The target was a hydrogenase maturation protease from Thermotogota, or possibly one domain of it. Its site comprised a helical stretch running from P59 to L67, a loop around S99 to S101, and a second helical stretch from T102 to S117, with K96 nearby.

Target sequence: MLSNRISTFISTLMDKKVLFVGLGNPLRNDDNVGIFFLELLEELDLPSCWELIKCYRNPENYLCELLSSKSNIIVFIDSIQGTDQDISILSEEEIKDFSFSTHTFGISTIIKYLKSSKDVNFFLIGIKPEKLEVGSGLTQATRRRAIFLFREFERACKKAIG

The starting design was a 75-residue minibinder that met this site with three helices and a loop.

Starting sequence: DERENREKIAQFLGFNPAQRAEVLQFLRRLLAPIDRHGGGKTPAARRAVRSLEGILRVIEPIVAVDEAEEFRRNN

This is the structural model for those sequences.
Amino acid sequence: MLSNRISTFISTLMDKKVLFVGLGNPLRNDDNVGIFFLELLEELDLPSCWELIKCYRNPENYLCELLSSKSNIIVFIDSIQGTDQDISILSEEEIKDFSFSTHTFGISTIIKYLKSSKDVNFFLIGIKPEKLEVGSGLTQATRRRAIFLFREFERACKKAIG
Amino acid sequence: DERENREKIAQFLGFNPAQRAEVLQFLRRLLAPIDRHGGGKTPAARRAVRSLEGILRVIEPIVAVDEAEEFRRNN
């Protein structure tokens, strides 16, 4: 059950130093969903050991921050095509095997470089898009998927903090 | 490394020309910062840079062919 998988994953993050990296393009509809999700997450009372960076489509501009982060875990948030899953949680190995997306191709390349320099665990949370055309705003379906994911984080943060 | 590069190239070949151009542009933008931030500092980092350079050498001609085909279609 998807909610159970998401809540289980989030529970493994709650006592860790985590860096969340939002990827997205605000000029291409649902391609901005990773940024939209991070903006929702910013409104919560998050654990003090969690950090958020919005890289948009230029994570190469943030390599210094990625390399210097003291986080034990880096979680990329991005739109992912090529699956019928509304929300995907991919380990480092699964990111490499997910062959049908230019986004996972790019992410796996960054991970390969970062792994050569630091000992950190990597994950990708993928949100299924419906529309990737030029234009602003998310489709309702993609917005709902992002809000569903946000509510799982909201629930976990309220439980841990009280 | 050699196997991982073959796998990456196989993934690349599965993309359409617009996706291939997107990927090539991203990899080019990534190379200079990687080099600057530690490409020569450890054997592992040097291998990562060489791997990226190797991928670029293979995919650049493919995108050039894609672009030549596009030009012919439009003229």

All structures and effects on binding were computed by a prediction model, not measured. Edits always refer to binder residues. Each mutant was compared with the parent, the best design so far, and its edits were carried forward only where stated.

## Mutant 1

F15→P, L27→I and I34→F changed three hydrophobic contacts. Loop residue F15 had lain against target S101, T102 and F105; on helix 2, L27 had met target F105 and T109, and I34 target Y113. Once these edits were in the sequence, predicted affinity was far lower. No reliable pose emerged. Losing the aromatic ring beside target F105 may have contributed, although no edit was isolated.

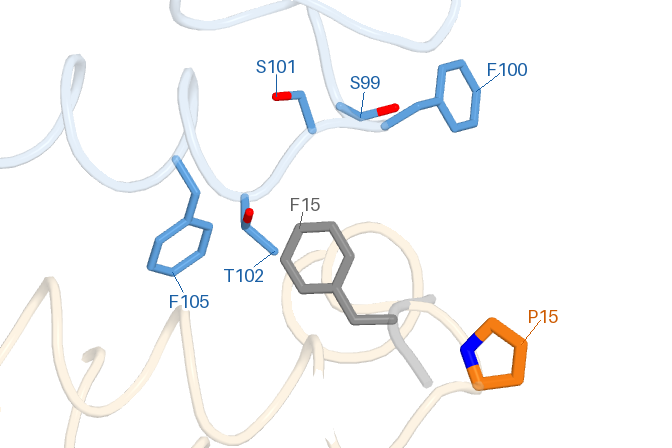
F15→P overlaid on the parent's pose near target S101, T102 and F105, with the old side chain gray, the new one orange and target residues blue. In every panel, a dashed line is a polar contact in that particular model; the text follows the consensus of the predictions, so the two can differ.

## Mutant 2

K8→S shortened a helix 1 side chain that had packed against target F105 and hydrogen-bonded to its backbone, S108 and T109. G38→R replaced a loop residue that grazed target Y113. With both in place, predicted binding was about the same as the parent's. S8 kept only the packing, and R38 found no stable partner, suggesting that the lysine's hydrogen bonds were dispensable.

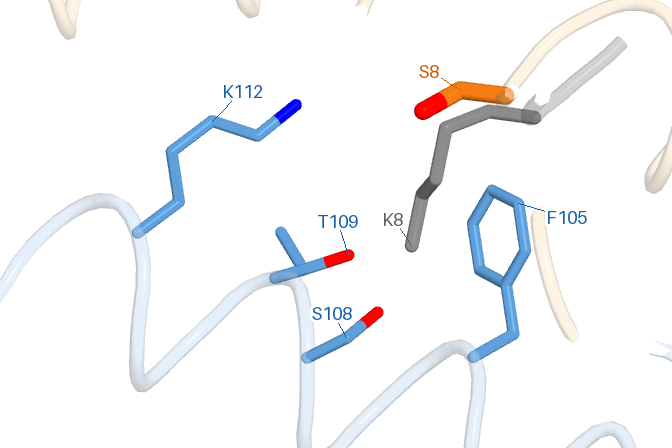
K8→S beside target F105, S108, T109 and K112.

## Mutant 3

F12→M, V23→N and L27→Q altered the binder's contacts around target F105. F12 had brushed that ring, while V23 and L27 had packed against it and against target T102 and T109, respectively. The model indicated severely impaired binding and could not place the binder confidently. Two polar amides were probably poor partners for this nonpolar patch.

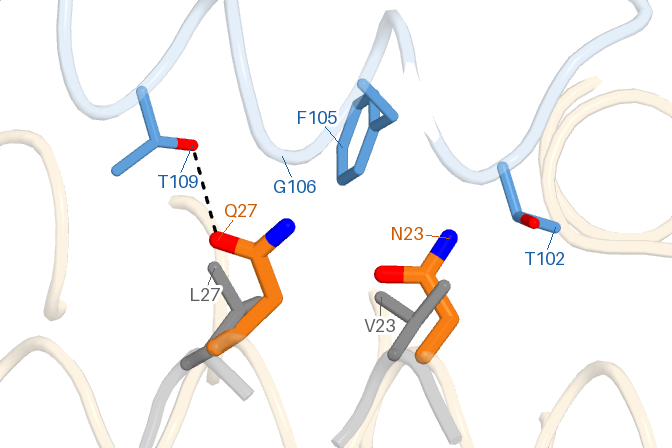
L27→Q and V23→N near target T102, F105, G106 and T109.

## Mutant 4

L27→M, R29→P and L30→K all lay on helix 2. L27 had contacted target F105 and T109, R29 had formed a salt bridge with target E60, and L30 had rested on target E60, L63 and I110. This form was predicted to grip the target far less tightly, with no dependable pose. Proline may have distorted the helix, and lysine brought charge toward hydrophobic surface.

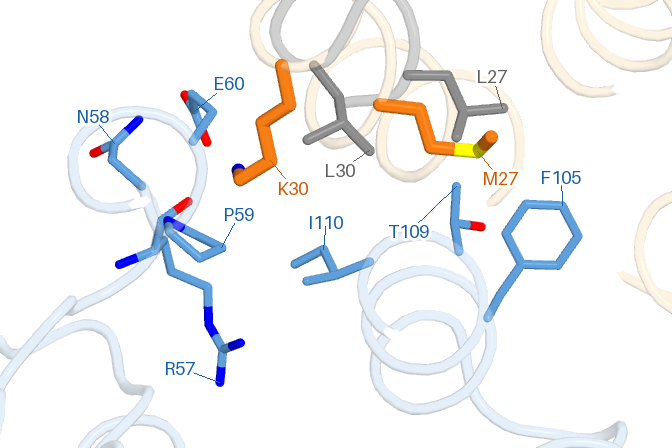
L30→K and L27→M overlaid on the parent's pose near target E60, F105, T109 and I110.

## Mutant 5

E4→D shortened the binder's salt-bridge partner for target K96 and K112, and K8→F put a ring at the contact with target F105, S108 and T109. F26→M replaced a ring lying on target P59, G106 and I110. Introducing these edits sharply decreased predicted affinity, leaving the pose uncertain. Crowding at position 8 or poorer packing at position 26 could each have been responsible.

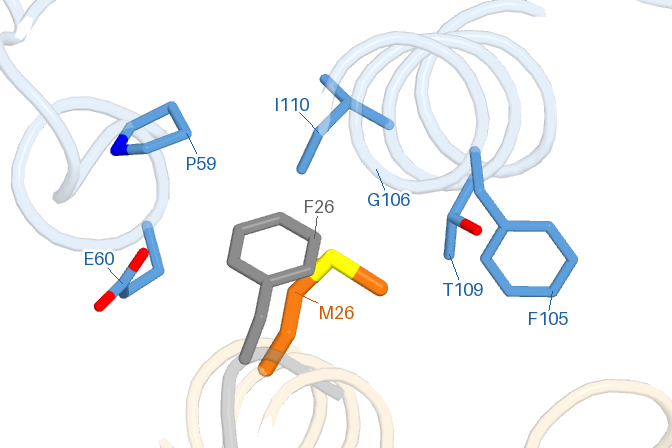
F26→M near target P59, G106 and I110.

## Mutant 6

F26→E and R29→G removed helix 2 side chains that had covered target P59, G106 and I110 and paired with target E60, respectively. In this variant, predicted recognition of the target was much poorer. No convincing complex formed. A carboxylate was presumably costly on a nonpolar surface, and glycine may have loosened the helix.

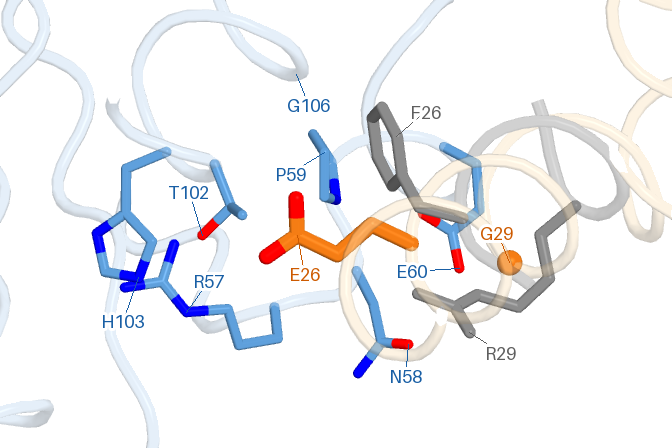
F26→E and R29→G near target P59, E60 and G106.

## Mutant 7

F12→Y added a hydroxyl to a ring at the edge of target F105, and F15→M replaced the ring against target S101, T102 and F105. Once both were present, affinity was predicted to be lower. Y12 remained marginal, while M15 kept target T102 and F105 but lost S101. A flexible chain probably covered this surface less well than a flat ring.

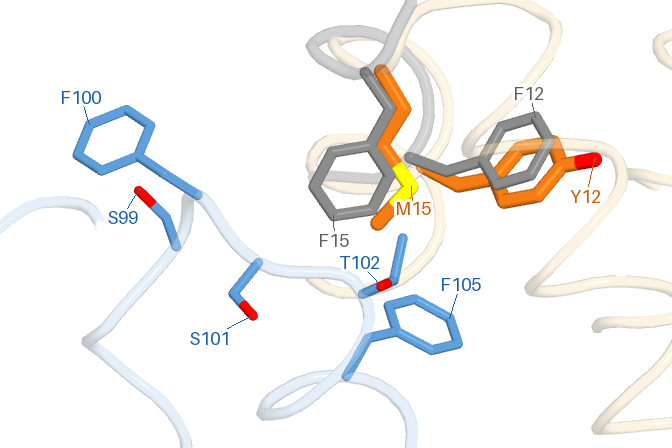
F15→M and F12→Y near target S101, T102 and F105.

## Mutant 8

E22→Q on helix 2 and A45→V on helix 3 changed residues that had only skimmed the target, at T102 and H103 and at S116, respectively. With these edits in place, predicted binding was far weaker than the parent's, and no pose was trustworthy. Such slight contacts did not explain the loss.

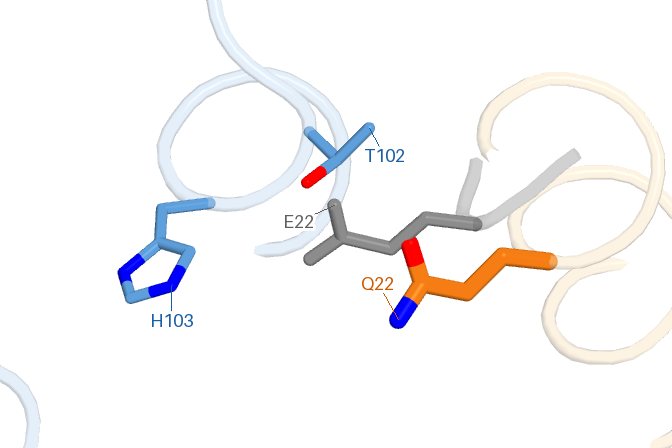
E22→Q beside target T102 and H103.

## Mutant 9

K8→V and Q11→F made helix 1 more hydrophobic. Both old residues had packed against target F105; K8 had also hydrogen-bonded nearby, while Q11 had touched target S99 and bonded to the backbone of target K96. The computed result was greatly impaired binding, without a settled pose. Because serine had been tolerated at position 8, awkward side-chain shapes seemed likelier causes than the lysine's lost bonds.

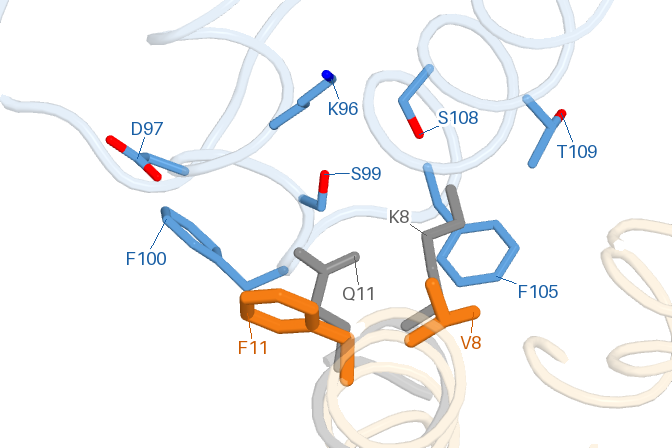
Q11→F and K8→V near target K96, S99, F105 and T109.

## Mutant 10

D1→S at the N-terminus and G54→A in helix 3 changed residues with no persistent target contact. This form was predicted to grip the target more tightly and became the parent. S1 only grazed target K112, A54 made no steady contact, and binder E4 lost its salt bridge to target K96. The contacts did not explain the gain, though alanine may have stabilized the helix.

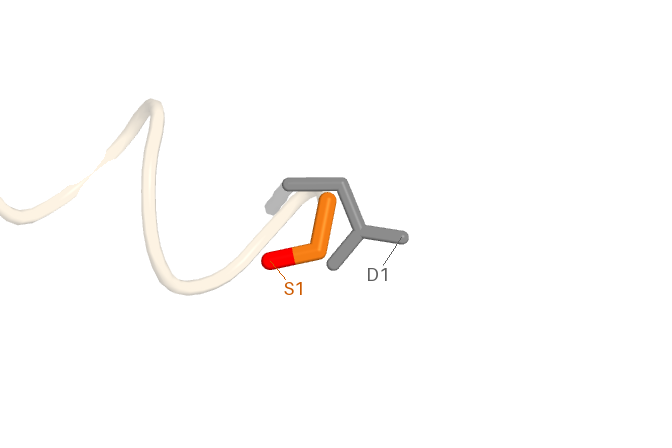
D1→S, with no target residue close enough to be drawn.

## Mutant 11

F12→I and A45→D replaced residues that had lightly touched target F105 and target S116 and S117, respectively. Introducing them greatly decreased predicted affinity. I12 packed against target F105 and D45 hydrogen-bonded to target S117, but binder K8, V23 and F26 lost contacts with the target's F105 backbone, T102 and P59, respectively. The new contacts may have come at the expense of the overall fit.

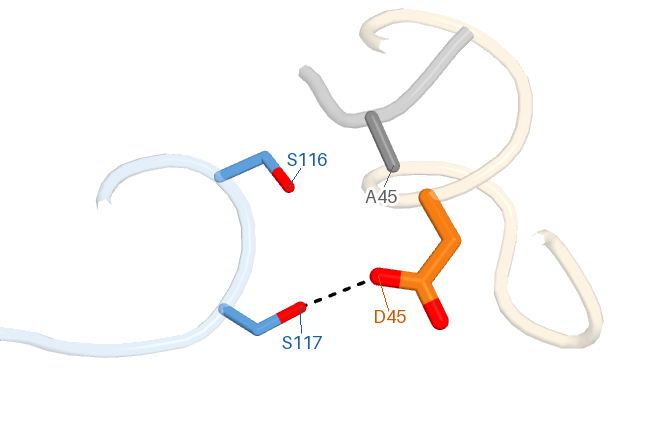
A45→D beside target S116 and S117.

## Mutant 12

K8→Y enlarged the residue facing target F105, S108 and T109, and L52→I changed a helix 3 residue that brushed target T109. Predicted recognition was much poorer in this variant. Y8 packed against target F105 and T109 and hydrogen-bonded to the latter, while I52 lost contact. Binder E4, F26 and L30 parted from target K112, P59 and E60, respectively, suggesting that the bulky ring had shifted the binder.

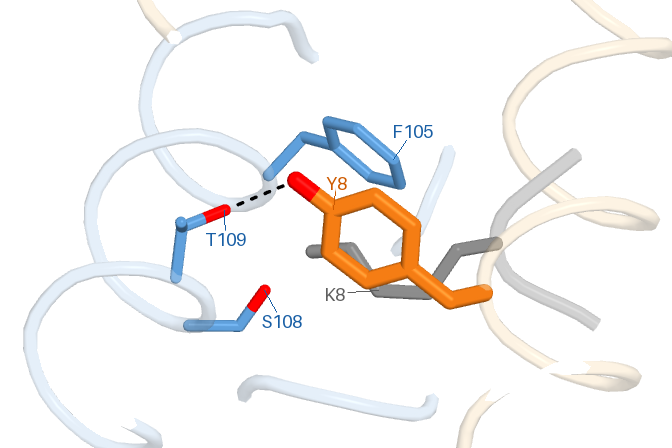
K8→Y beside target F105, S108 and T109.

## Mutant 13

N5→D, P33→A and A45→E changed one residue in each helix. The old side chains had made only glancing contacts: N5 with target K112, P33 with target E60 and L63, and A45 with target S116 and S117. Once these edits were in the sequence, predicted affinity was far higher, and this mutant became the parent.

D5 formed a salt bridge with target K112, and A33 packed against target E60. E45 lay along target Y113 and S116 and hydrogen-bonded to S117, while binder E4 regained target K96. Charge pairing, a helix relieved of proline, and glutamate's longer reach than aspartate could all have helped, but their shares were not separated.

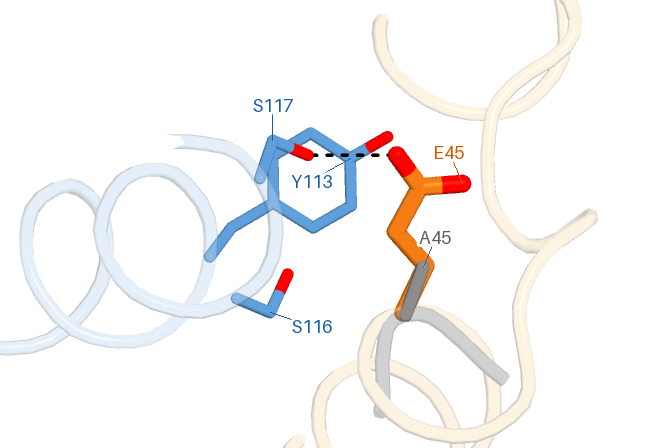
A45→E beside target Y113, S116 and S117.

## Mutant 14

F15→T removed the ring against target S101, T102 and F105, and E22→S shortened a residue that now packed against and hydrogen-bonded to target T102. With both in place, predicted binding was weaker than the parent's. T15 had no lasting contact, S22 only grazed target T102, and binder Q11 lost target S99 and F105. Threonine was probably too small to fill the ring's place.

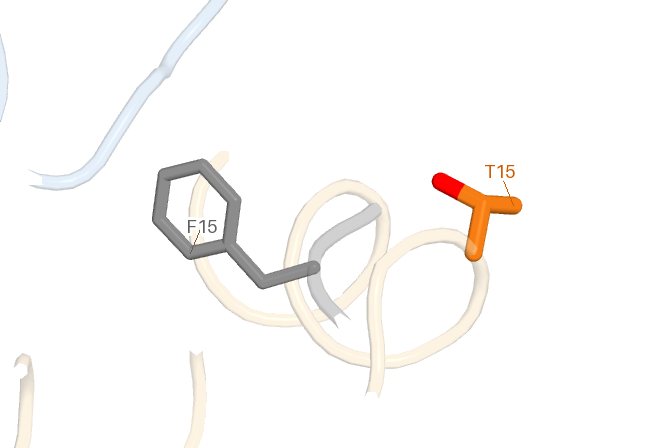
F15→T with the parent overlaid on the mutant's pose and no target residue close enough to be drawn.

## Mutant 15

F15→V, L27→M and S51→N changed residues that had, respectively, covered target S101, T102 and F105, packed against target T109, and hydrogen-bonded to target K112. The model pointed to strongly impaired binding and gave no reliable pose. The loss resembled earlier ones involving F15 or L27, but could not be assigned to one edit.

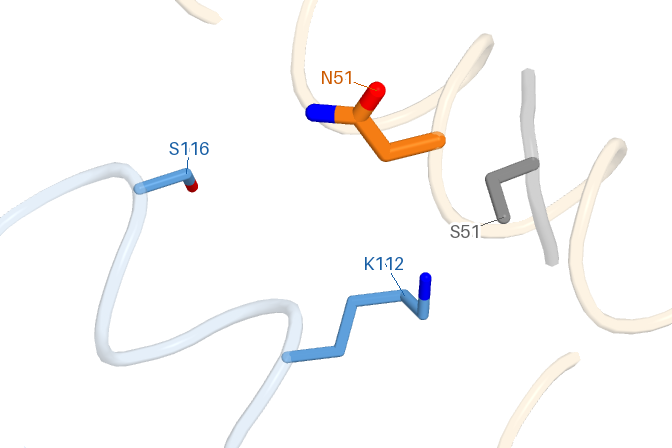
S51→N overlaid on the parent's pose near target K112 and S116.

## Mutant 16

E22→N, F26→I and H37→L ran along helix 2. E22 had bonded to target T102, F26 had covered target P59 and G106, and H37 had met target C64 and L67. This form was predicted to grip the target much less tightly. N22 hardly reached target T102, I26 kept only target G106, and L37 exchanged target L67 for L63. Isoleucine probably could not span the surface that phenylalanine had covered.

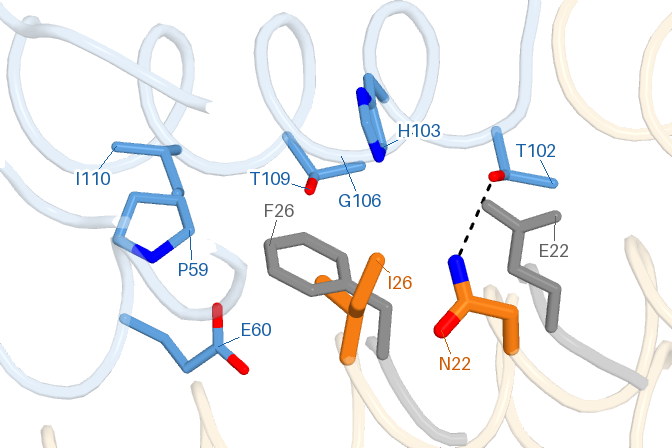
F26→I and E22→N near target P59, T102 and G106.

## Mutant 17

E22→L removed the hydrogen bond to target T102, and L30→F enlarged a residue resting on target T109 and I110. Introducing both left predicted affinity essentially unchanged. L22 lost contact, whereas F30 additionally reached target E60, L63 and Y113. Either the effects offset each other or neither mattered much; position 30 appeared to have room for a ring.

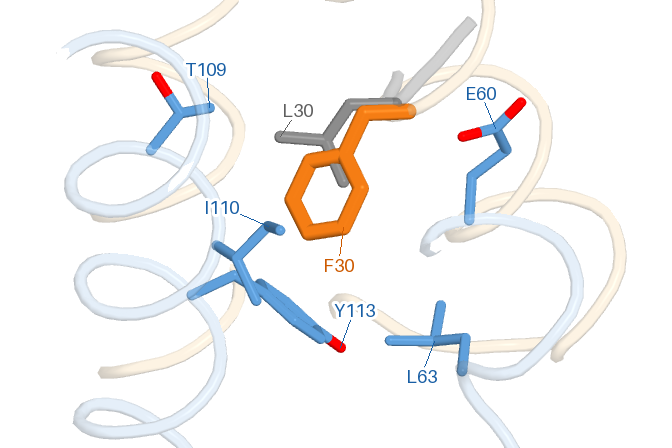
L30→F among target E60, L63, T109, I110 and Y113.

## Mutant 18

V23→A trimmed the contact with target T102 and F105. R29→H replaced a residue that had formed a salt bridge with target E60 and bonded to the backbone of target R57. In this variant, predicted recognition was intact, at about the parent's level. A23 still touched target F105 and H29 packed against target E60, suggesting that neither valine's bulk nor the salt bridge was essential.

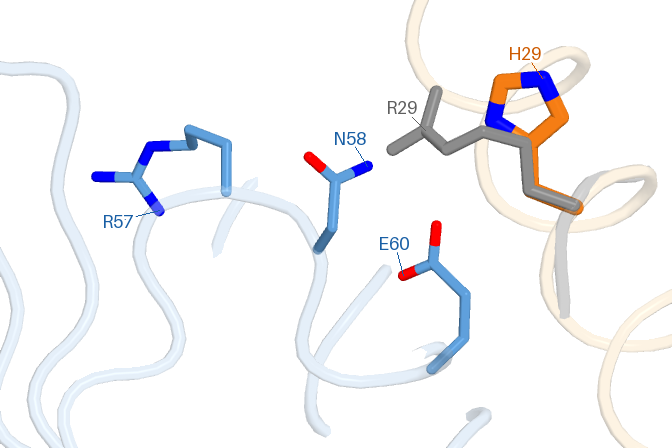
R29→H beside target R57, N58 and E60.

## Final design

The best design was mutant 13, carrying D1→S, N5→D, P33→A, A45→E and G54→A. It was predicted to bind far better than the starting design, with a confidently modelled interface.

Final sequence: SEREDREKIAQFLGFNPAQRAEVLQFLRRLLAAIDRHGGGKTPAERRAVRSLEAILRVIEPIVAVDEAEEFRRNN

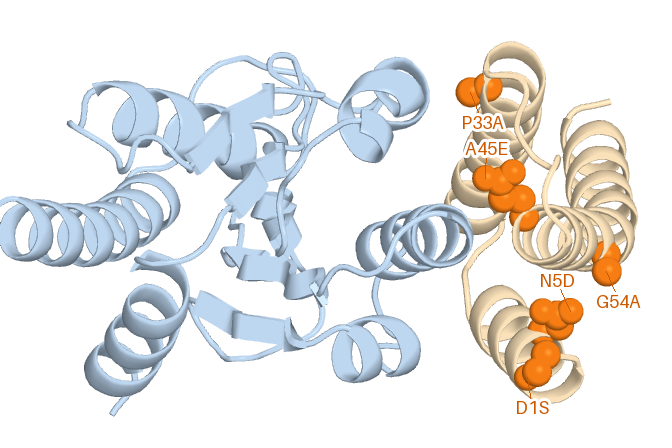
The final complex, with the target pale blue, the binder pale orange and side chains differing from the start as orange spheres.

Since every mutant combined edits, preferences at single positions remained inferences. The predictions favored a hydrophobic center: binder F15 against target S101, T102 and F105, F26 over target P59 and G106, and L27 against target T109. Every mutant that replaced one of these fared worse. Binder position 23 accepted valine or alanine, and position 30 leucine or phenylalanine.

Around that center, the predictions favored acidic binder residues at positions 4 and 5 facing target K96 and K112, glutamate at 45 reaching target Y113, S116 and S117, and helix-forming alanines at 33 and 54. They disfavored polar or charged side chains in the hydrophobic center, aromatic or branched residues at position 8, valine or aspartate at 45, and proline or glycine at 29. Additional contacts alone did not ensure stronger predicted binding.